# Designing a minibinder against the UPF0102 protein CWE09_08015

The site on the UPF0102 protein CWE09_08015 from Aliidiomarina poses a mixed chemical problem. Its helices, strands and loops put hydrophobic side chains alongside charged ones and exposed backbone, so a binder has to cover nonpolar surface without leaving polar groups unsatisfied. The starting point was a helical minibinder of 70 residues. All structures and changes in binding described here were computed, and none was measured in the lab.

Target sequence: MNTRSTGTFYENKAESYLCRQGLTLVERNFRLSGGEIDLIMRDQEFWVFVEVKYRADSSTEHPLGQIRHTQLSRIKRSAKVYLYSKGLSEYLTPCRFDVVAITAYPADIIWLPNAF

Starting binder: FPSWREQMPLRRQIIERYLRNPAIPPERARRVRRELDEIERRLRRAGDDEVELHRLRQAVVRLAAEARAR

The predicted pose of the binder on its target:
Amino acid sequence: MNTRSTGTFYENKAESYLCRQGLTLVERNFRLSGGEIDLIMRDQEFWVFVEVKYRADSSTEHPLGQIRHTQLSRIKRSAKVYLYSKGLSEYLTPCRFDVVAITAYPADIIWLPNAF
Amino acid sequence: FPSWREQMPLRRQIIERYLRNPAIPPERARRVRRELDEIERRLRRAGDDEVELHRLRQAVVRLAAEARAR
């Protein structure tokens, strides 16, 4: 399985997990030049932009420590573009940024809502 | 793009709307409102304290979930 196929597998696992938590999928893999968002979901009025991280084990490193500042900026920029494409303002639209970290050994899913 | 801190007033408005549901026990509504007030106070004082900001971010999401009817 190549890296892209592995990423899709874990993104699907994250999506299924969040749906079981009551979120609704809007879009997968929203892409533009210079950025992308793994999952876009709804939690009632909130637009939820999700970054999915894969980890081989549950090391001591916090999942947020795996996200660089440039990646955060790209995700936020992409979210702004997305909202504008829907006719929404990031200032008037409740939204948040979540991280879902999926660990293979032991198998686990860590959901960090409102992570950044 | 506005930070979650800058969106806090909007998030509070939404949580207050949830709490107006009569299915929510009044004691839960009072507790959630008290905790929201405390989060806002701590947020004003937090500055760039990343540990505190992380705790506040998580607390807001938990309160929003507690504000929904069951």

The binder met the target through its N-terminal loop, its first and third helices, and its C-terminal tail. Each variant was built on the running best, initially this starting design, and compared with it.

## 1. R17D

R17, in the binder's first helix, formed a salt bridge with target E45. With aspartate there, the modelled interface deteriorated, and the substitution was dropped. The variant could not be placed reliably on the target. Reversing the charge probably turned an attraction to E45 into repulsion.

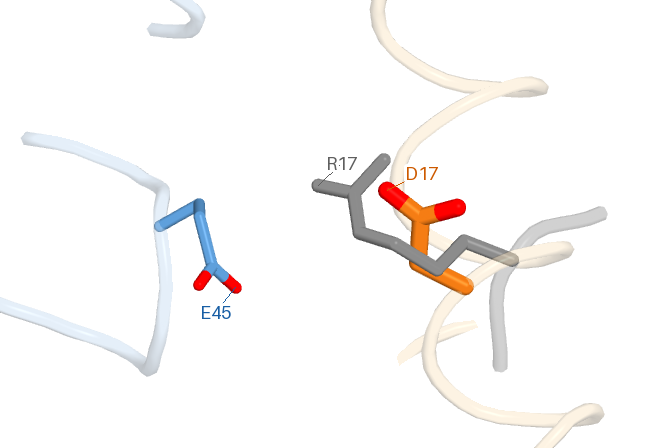
R17D beside target E45, with the old side chain in gray, the new one in orange and target residues in blue. Each close-up shows one of several predicted models, with close polar atoms joined by dashes; the text counts only contacts that most of the models share.

## 2. F1M/R11Q

At the binder's N-terminus, F1 packed against target K76, A79, K80, L83, E90, C95 and F97. R11, in the first helix, lay against target F46 and hydrogen-bonded to N114 and the C95 backbone.

The double variant was predicted to bind more weakly and was not kept. Its binding mode was uncertain. Methionine lacks the flat ring and glutamine lacks arginine's reach and charge, but the two effects could not be separated.

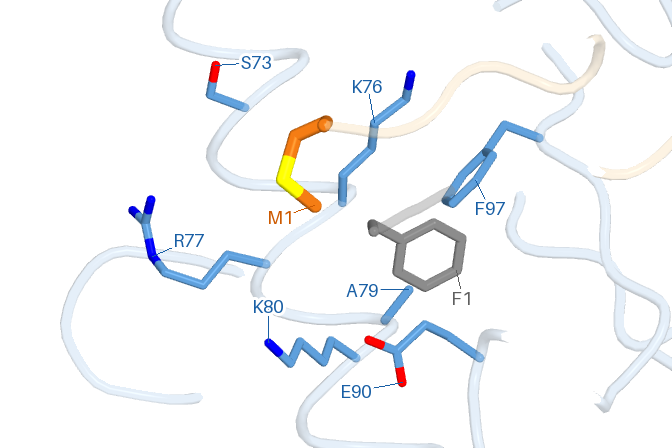
F1M, with the variant overlaid on the earlier pose, among target K76, A79, K80, E90 and F97.

## 3. Y18R

Y18, in the binder's first helix, rested on target E45 and hydrogen-bonded to it. The arginine variant scored level with the running best, which stayed in place. Arginine could in principle trade that hydrogen bond for a salt bridge, but the pose was too uncertain to show one.

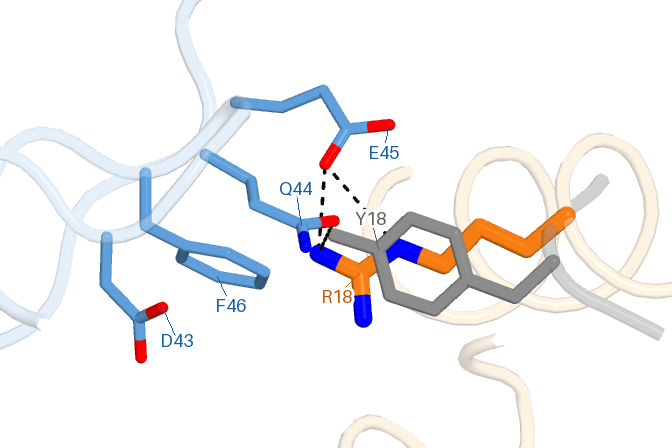
Y18R near target D43, Q44, E45 and F46.

## 4. R17H

This substitution put histidine in place of the binder arginine that paired with target E45. The variant was expected to be a weaker binder and was set aside. No dependable pose emerged. Histidine is shorter and mostly neutral, so, like aspartate, it probably could not supply the positive charge that E45 had paired with.

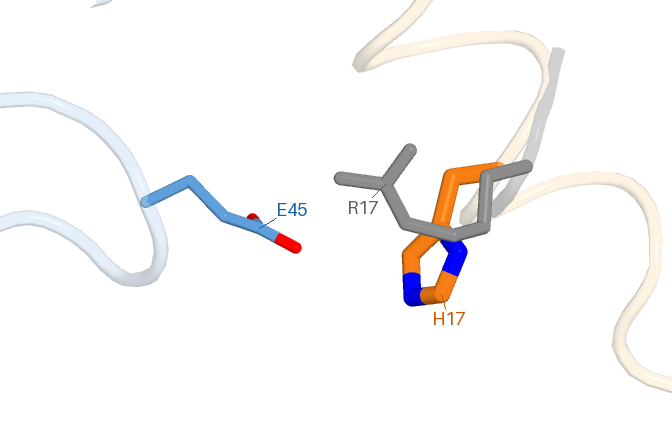
R17H and target E45, with the variant superimposed on the earlier pose.

## 5. Q7Y/Y18F

Both positions lay in the binder's first helix. Q7 hydrogen-bonded to the backbone of target E90 and T93, while Y18 hydrogen-bonded to E45 and packed against it.

The pair scored below the running best and was discarded, with its placement on the target unresolved. Tyrosine may have been too bulky to take over glutamine's backbone bonds, and phenylalanine has no hydroxyl to offer E45. Either or both could have been responsible.

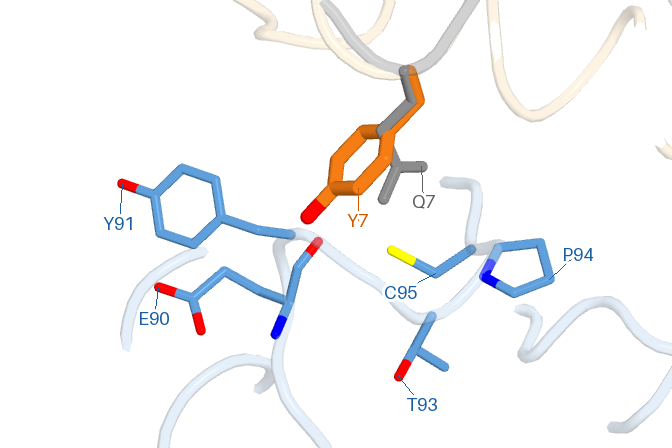
Q7Y, with the variant overlaid on the earlier pose, near target E90, Y91, T93, P94 and C95.

## 6. R68Q

In the binder's C-terminal tail, R68 made a salt bridge with target D43 and leaned on Q44. Glutamine weakened the predicted binding, so arginine stayed. The new contacts could not be read with confidence, but a neutral amide cannot form a salt bridge, which suggests that charge mattered at this acidic edge.

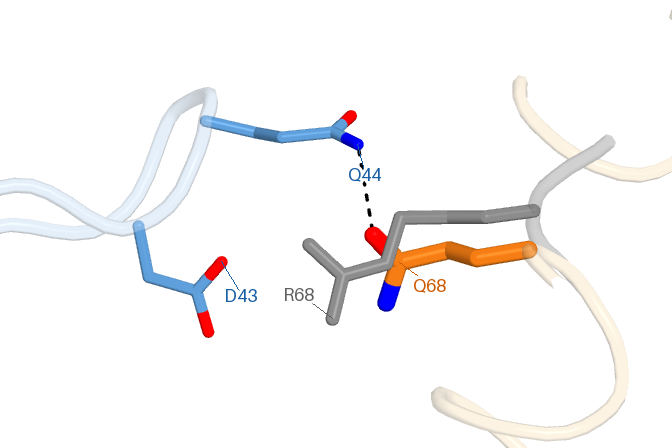
R68Q beside target D43 and Q44.

## 7. P2K

Binder P2, in the N-terminal loop, packed against target E90 and Y91. The modelled interface deteriorated with lysine, and the substitution was not retained. Although E90 offered an opposite charge, no convincing pose resulted. Proline may have helped by stiffening the loop next to F1 and presenting a compact ring to Y91.

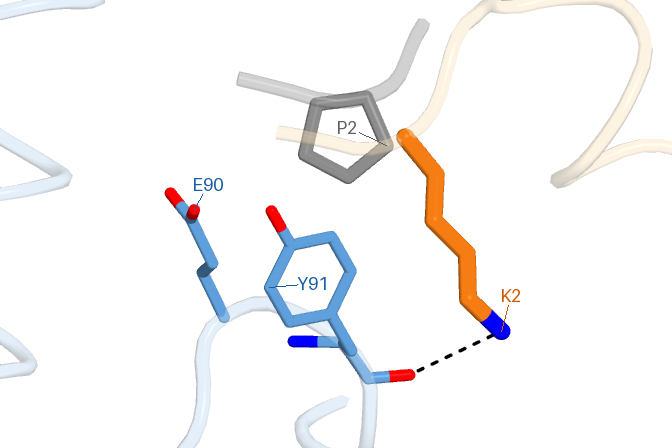
P2K beside target E90 and Y91.

## 8. F1K

Binder F1 occupied the pocket lined by target A79, L83, C95 and F97 and flanked by K76, K80 and E90. The lysine variant was predicted to bind more weakly and was dropped. Where it would sit remained unclear. Burying a charge among nonpolar groups is costly, and the two target lysines may have added repulsion.

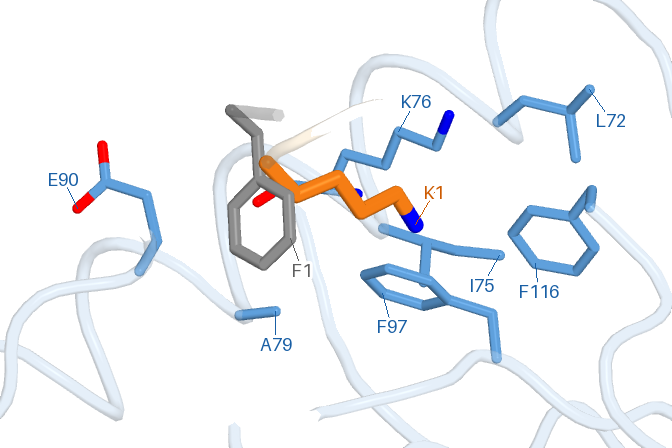
F1K, with the variant superimposed on the earlier pose, near target K76, A79, E90 and F97.

## 9. R57Y

R57, in the binder's third helix, packed on target N114 and hydrogen-bonded to it through its own backbone. It also made hydrogen bonds to the backbone of N114 and A115.

Tyrosine scored below the running best and was not kept. The complex was poorly defined. A rigid ring with one hydroxyl was probably a poor replacement for a flexible side chain able to donate to several backbone carbonyls.

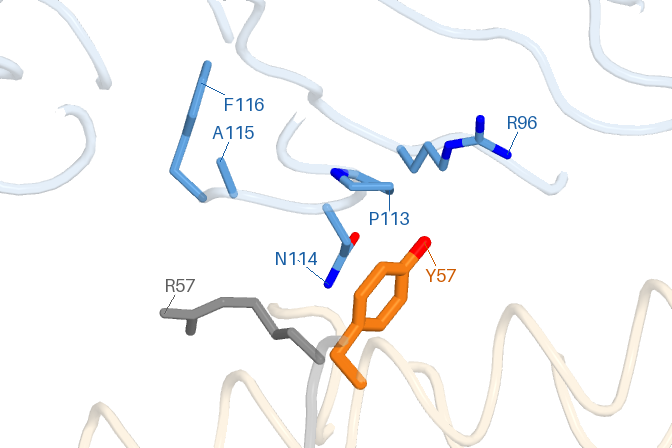
R57Y near target R96, P113, N114, A115 and F116.

## 10. R57N

Here asparagine replaced the binder arginine that engaged target N114 and A115. A weaker binder was predicted, and R57 remained. The variant had no trustworthy pose. Asparagine can donate hydrogen bonds, but it is short and uncharged, so polarity alone seemed insufficient for this stretch of backbone.

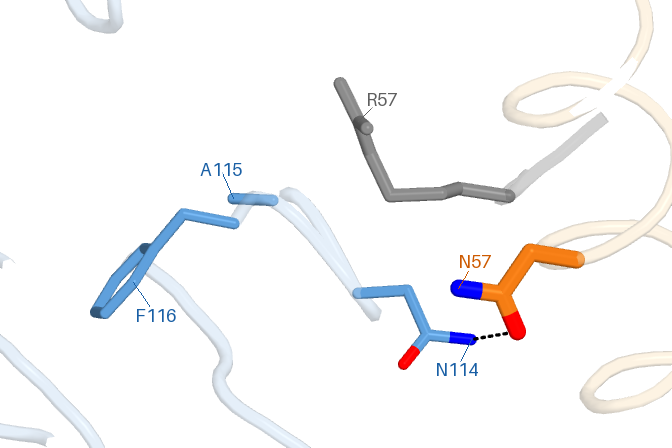
R57N beside target N114, A115 and F116.

## 11. R11D

Binder R11 lay against target F46 while hydrogen-bonding to N114 and the C95 backbone. With aspartate, the modelled interface deteriorated and the variant was discarded. Its contacts could not be established. A carboxylate cannot donate a hydrogen bond to a backbone carbonyl, and it would probably be a poor neighbour for the F46 ring.

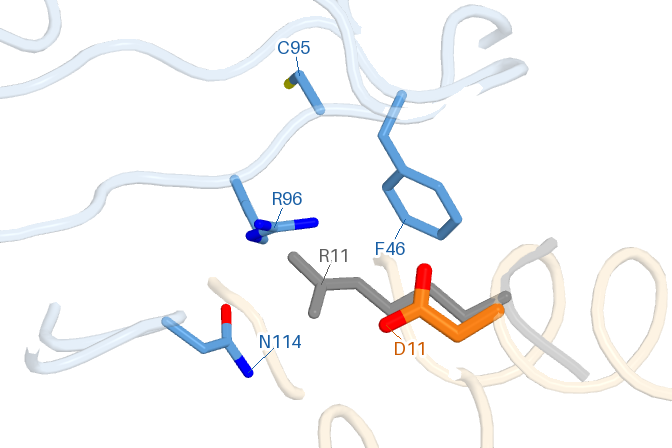
R11D, with the variant overlaid on the earlier pose, among target F46, C95, R96 and N114.

## 12. I14V

I14, in the binder's first helix, packed against target F46 and P94. The valine variant was predicted to bind more tightly and became the running best.

V14 kept both contacts and also touched target E45, while binder Y18 lost its hydrogen bond to E45. Removing one carbon may have let the helix settle more comfortably on this nonpolar patch, although the contacts did not fully explain the gain.

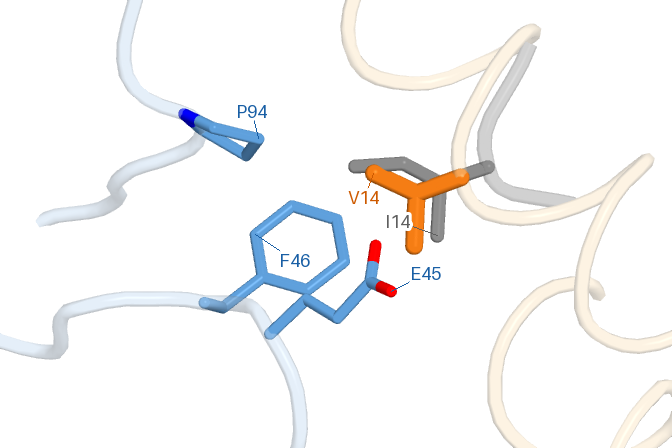
I14V against target E45, F46 and P94.

## 13. W4F/Y18R

In the running best, binder W4 only grazed target N114 from the start of the first helix, and Y18 now rested on target Q44. The modelled interface improved, and both substitutions were carried forward.

F4 remained in marginal contact with N114. R18 packed on Q44, hydrogen-bonded to it and formed a salt bridge with E45, a plausible source of the gain. However, Y18R alone had made no clear difference in the starting design, so the credit could belong to W4F, to Y18R in the presence of V14, or to the combination.

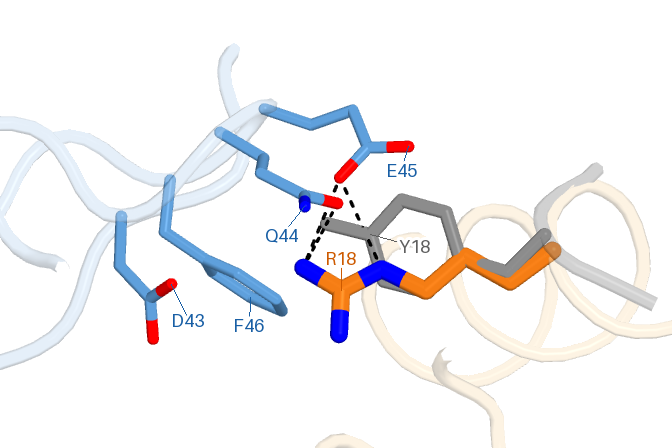
Y18R with target D43, Q44, E45 and F46.

## 14. R11H

Binder R11 still packed on target F46 and hydrogen-bonded to N114 and the C95 backbone. The histidine variant scored far above the running best and replaced it.

H11 kept the F46 contact and the bond to C95 but gave up the one to N114. Elsewhere, binder A64 came to pack on F46, R57 regained a hydrogen bond to the target A115 backbone that had lapsed, and R18 lost its bond to Q44. A compact ring able to donate a hydrogen bond probably fitted this space better than arginine and allowed the third helix to seat more closely. Shortness alone seemed not to be enough, given the result with aspartate.

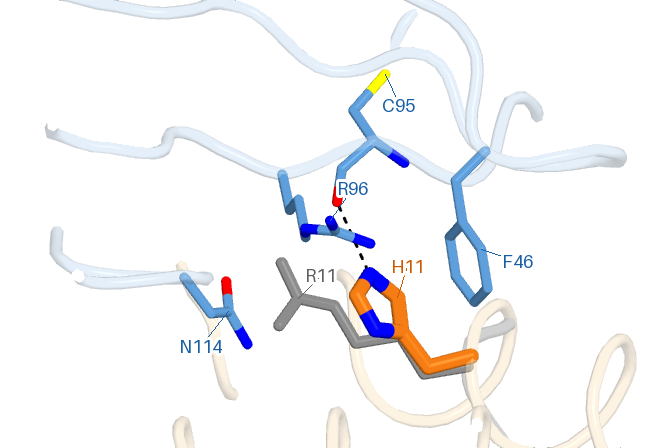
R11H among target F46, C95, R96 and N114.

## 15. H11L

Leucine replaced the binder histidine that packed on target F46 and bonded to the C95 backbone. The variant was expected to be a much weaker binder, and H11 stayed. No reliable arrangement of the complex was found. Leucine could offer F46 a nonpolar surface but, like aspartate, has no side-chain donor, which suggested that the bond to C95 was important.

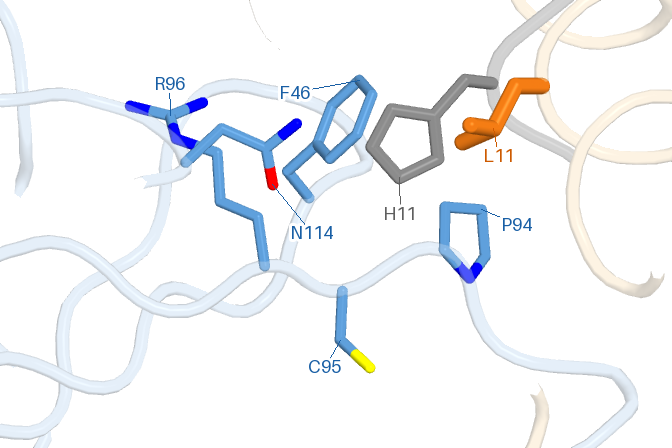
H11L near target F46, P94, C95, R96 and N114.

## 16. F1W

Binder F1 still filled the pocket formed by target K76, A79, K80, L83, E90, C95 and F97. Tryptophan left the predicted binding essentially unchanged, so phenylalanine was retained. W1 touched the same residues. The pocket apparently accepted a larger aromatic ring without rewarding the extra bulk.

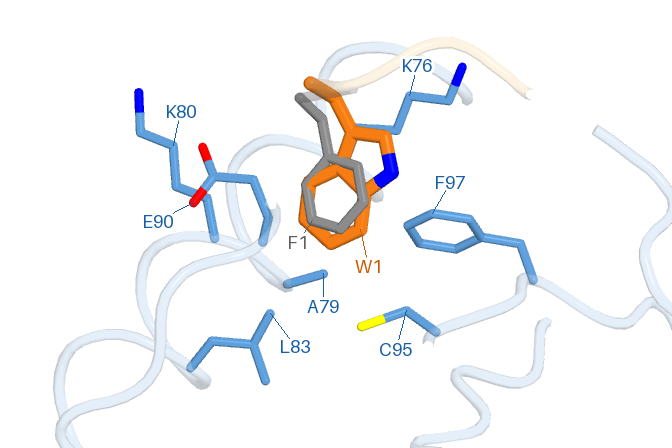
F1W among target K76, A79, K80, L83, E90, C95 and F97.

## 17. F1Q

Glutamine took the place of the binder ring that packed between the target's K76–L83 helical segment and C95 and F97. The modelled interface deteriorated sharply, and the variant was dropped. Its pose was indeterminate. With lysine also disfavoured and tryptophan tolerated, the pocket appeared to need a large hydrophobic group, and even an uncharged polar side chain did not serve.

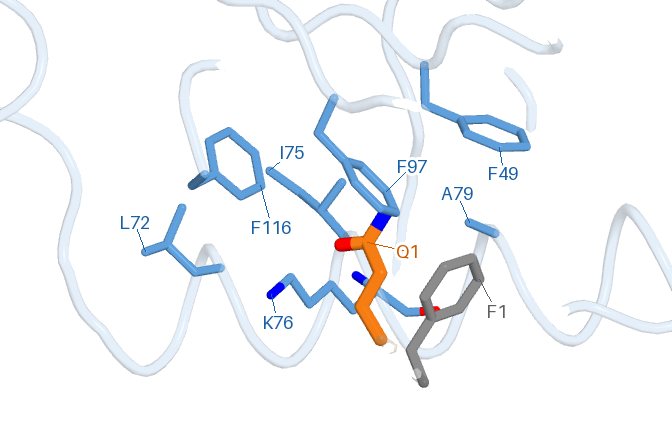
F1Q, with the variant superimposed on the earlier pose, near target K76, A79 and F97.

## 18. R57E

Binder R57 packed on target N114, bonded to it through its own backbone, and reached the backbone of N114 and A115. With glutamate, the design was predicted to bind far more weakly, and the substitution was not kept.

E57 preserved the packing and the bond made by its own backbone, but lost those to the target's backbone. A carboxylate cannot donate to carbonyls and may be repelled by them. Together with tyrosine and asparagine, this pointed to a need for a long, positively charged donor.

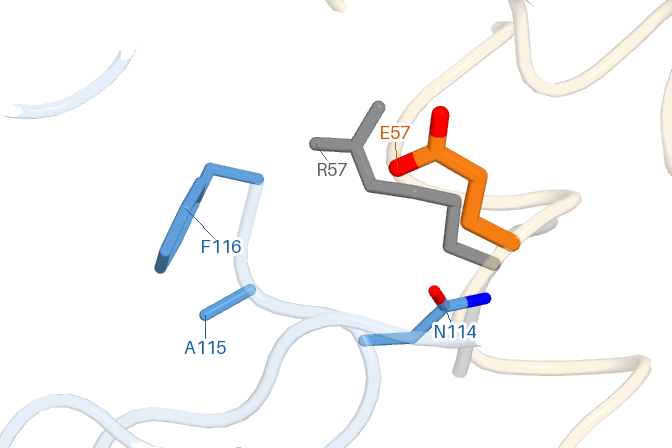
R57E beside target N114, A115 and F116.

## What this target wants from a binder

The best design overall came from variant 14 and carried W4F/R11H/I14V/Y18R. It scored far above the starting design, and its interface was predicted with confidence.

Final binder: FPSFREQMPLHRQVIERRLRNPAIPPERARRVRRELDEIERRLRRAGDDEVELHRLRQAVVRLAAEARAR

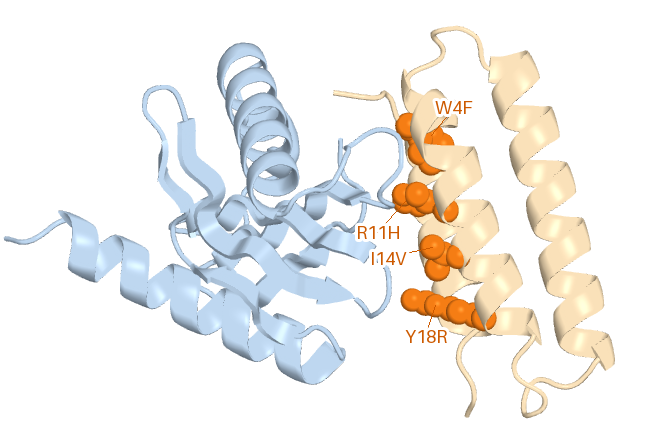
The final complex, with the target in pale blue, the binder in pale orange and the side chains that differ from the start as orange spheres.

The predictions favoured an aromatic anchor at binder position 1, either phenylalanine or tryptophan, in the pocket around target A79, L83 and F97, with proline beside it at position 2. At the centre they favoured histidine at position 11, packing on target F46 and bonding to the C95 backbone, and valine over isoleucine at position 14. Binder L10, V61 and A64 added packing and Q7 and Q58 bonded to the target's backbone, though none of these was varied alone.

Around this core, the predictions favoured arginine at binder position 57 for the backbone of target N114 and A115, and positive charge facing target D43 and E45. In the final model R68 and R18 made those salt bridges. R17 had been preferred in the starting design but no longer showed its bridge, and the separate value of R18 remained unsettled.

The substitutions to avoid, on these predictions, were lysine or glutamine in the aromatic pocket, lysine in place of P2, side chains with no donor at position 11, tyrosine, asparagine or glutamate at position 57, and any that removed a positive charge facing the target's acidic edge.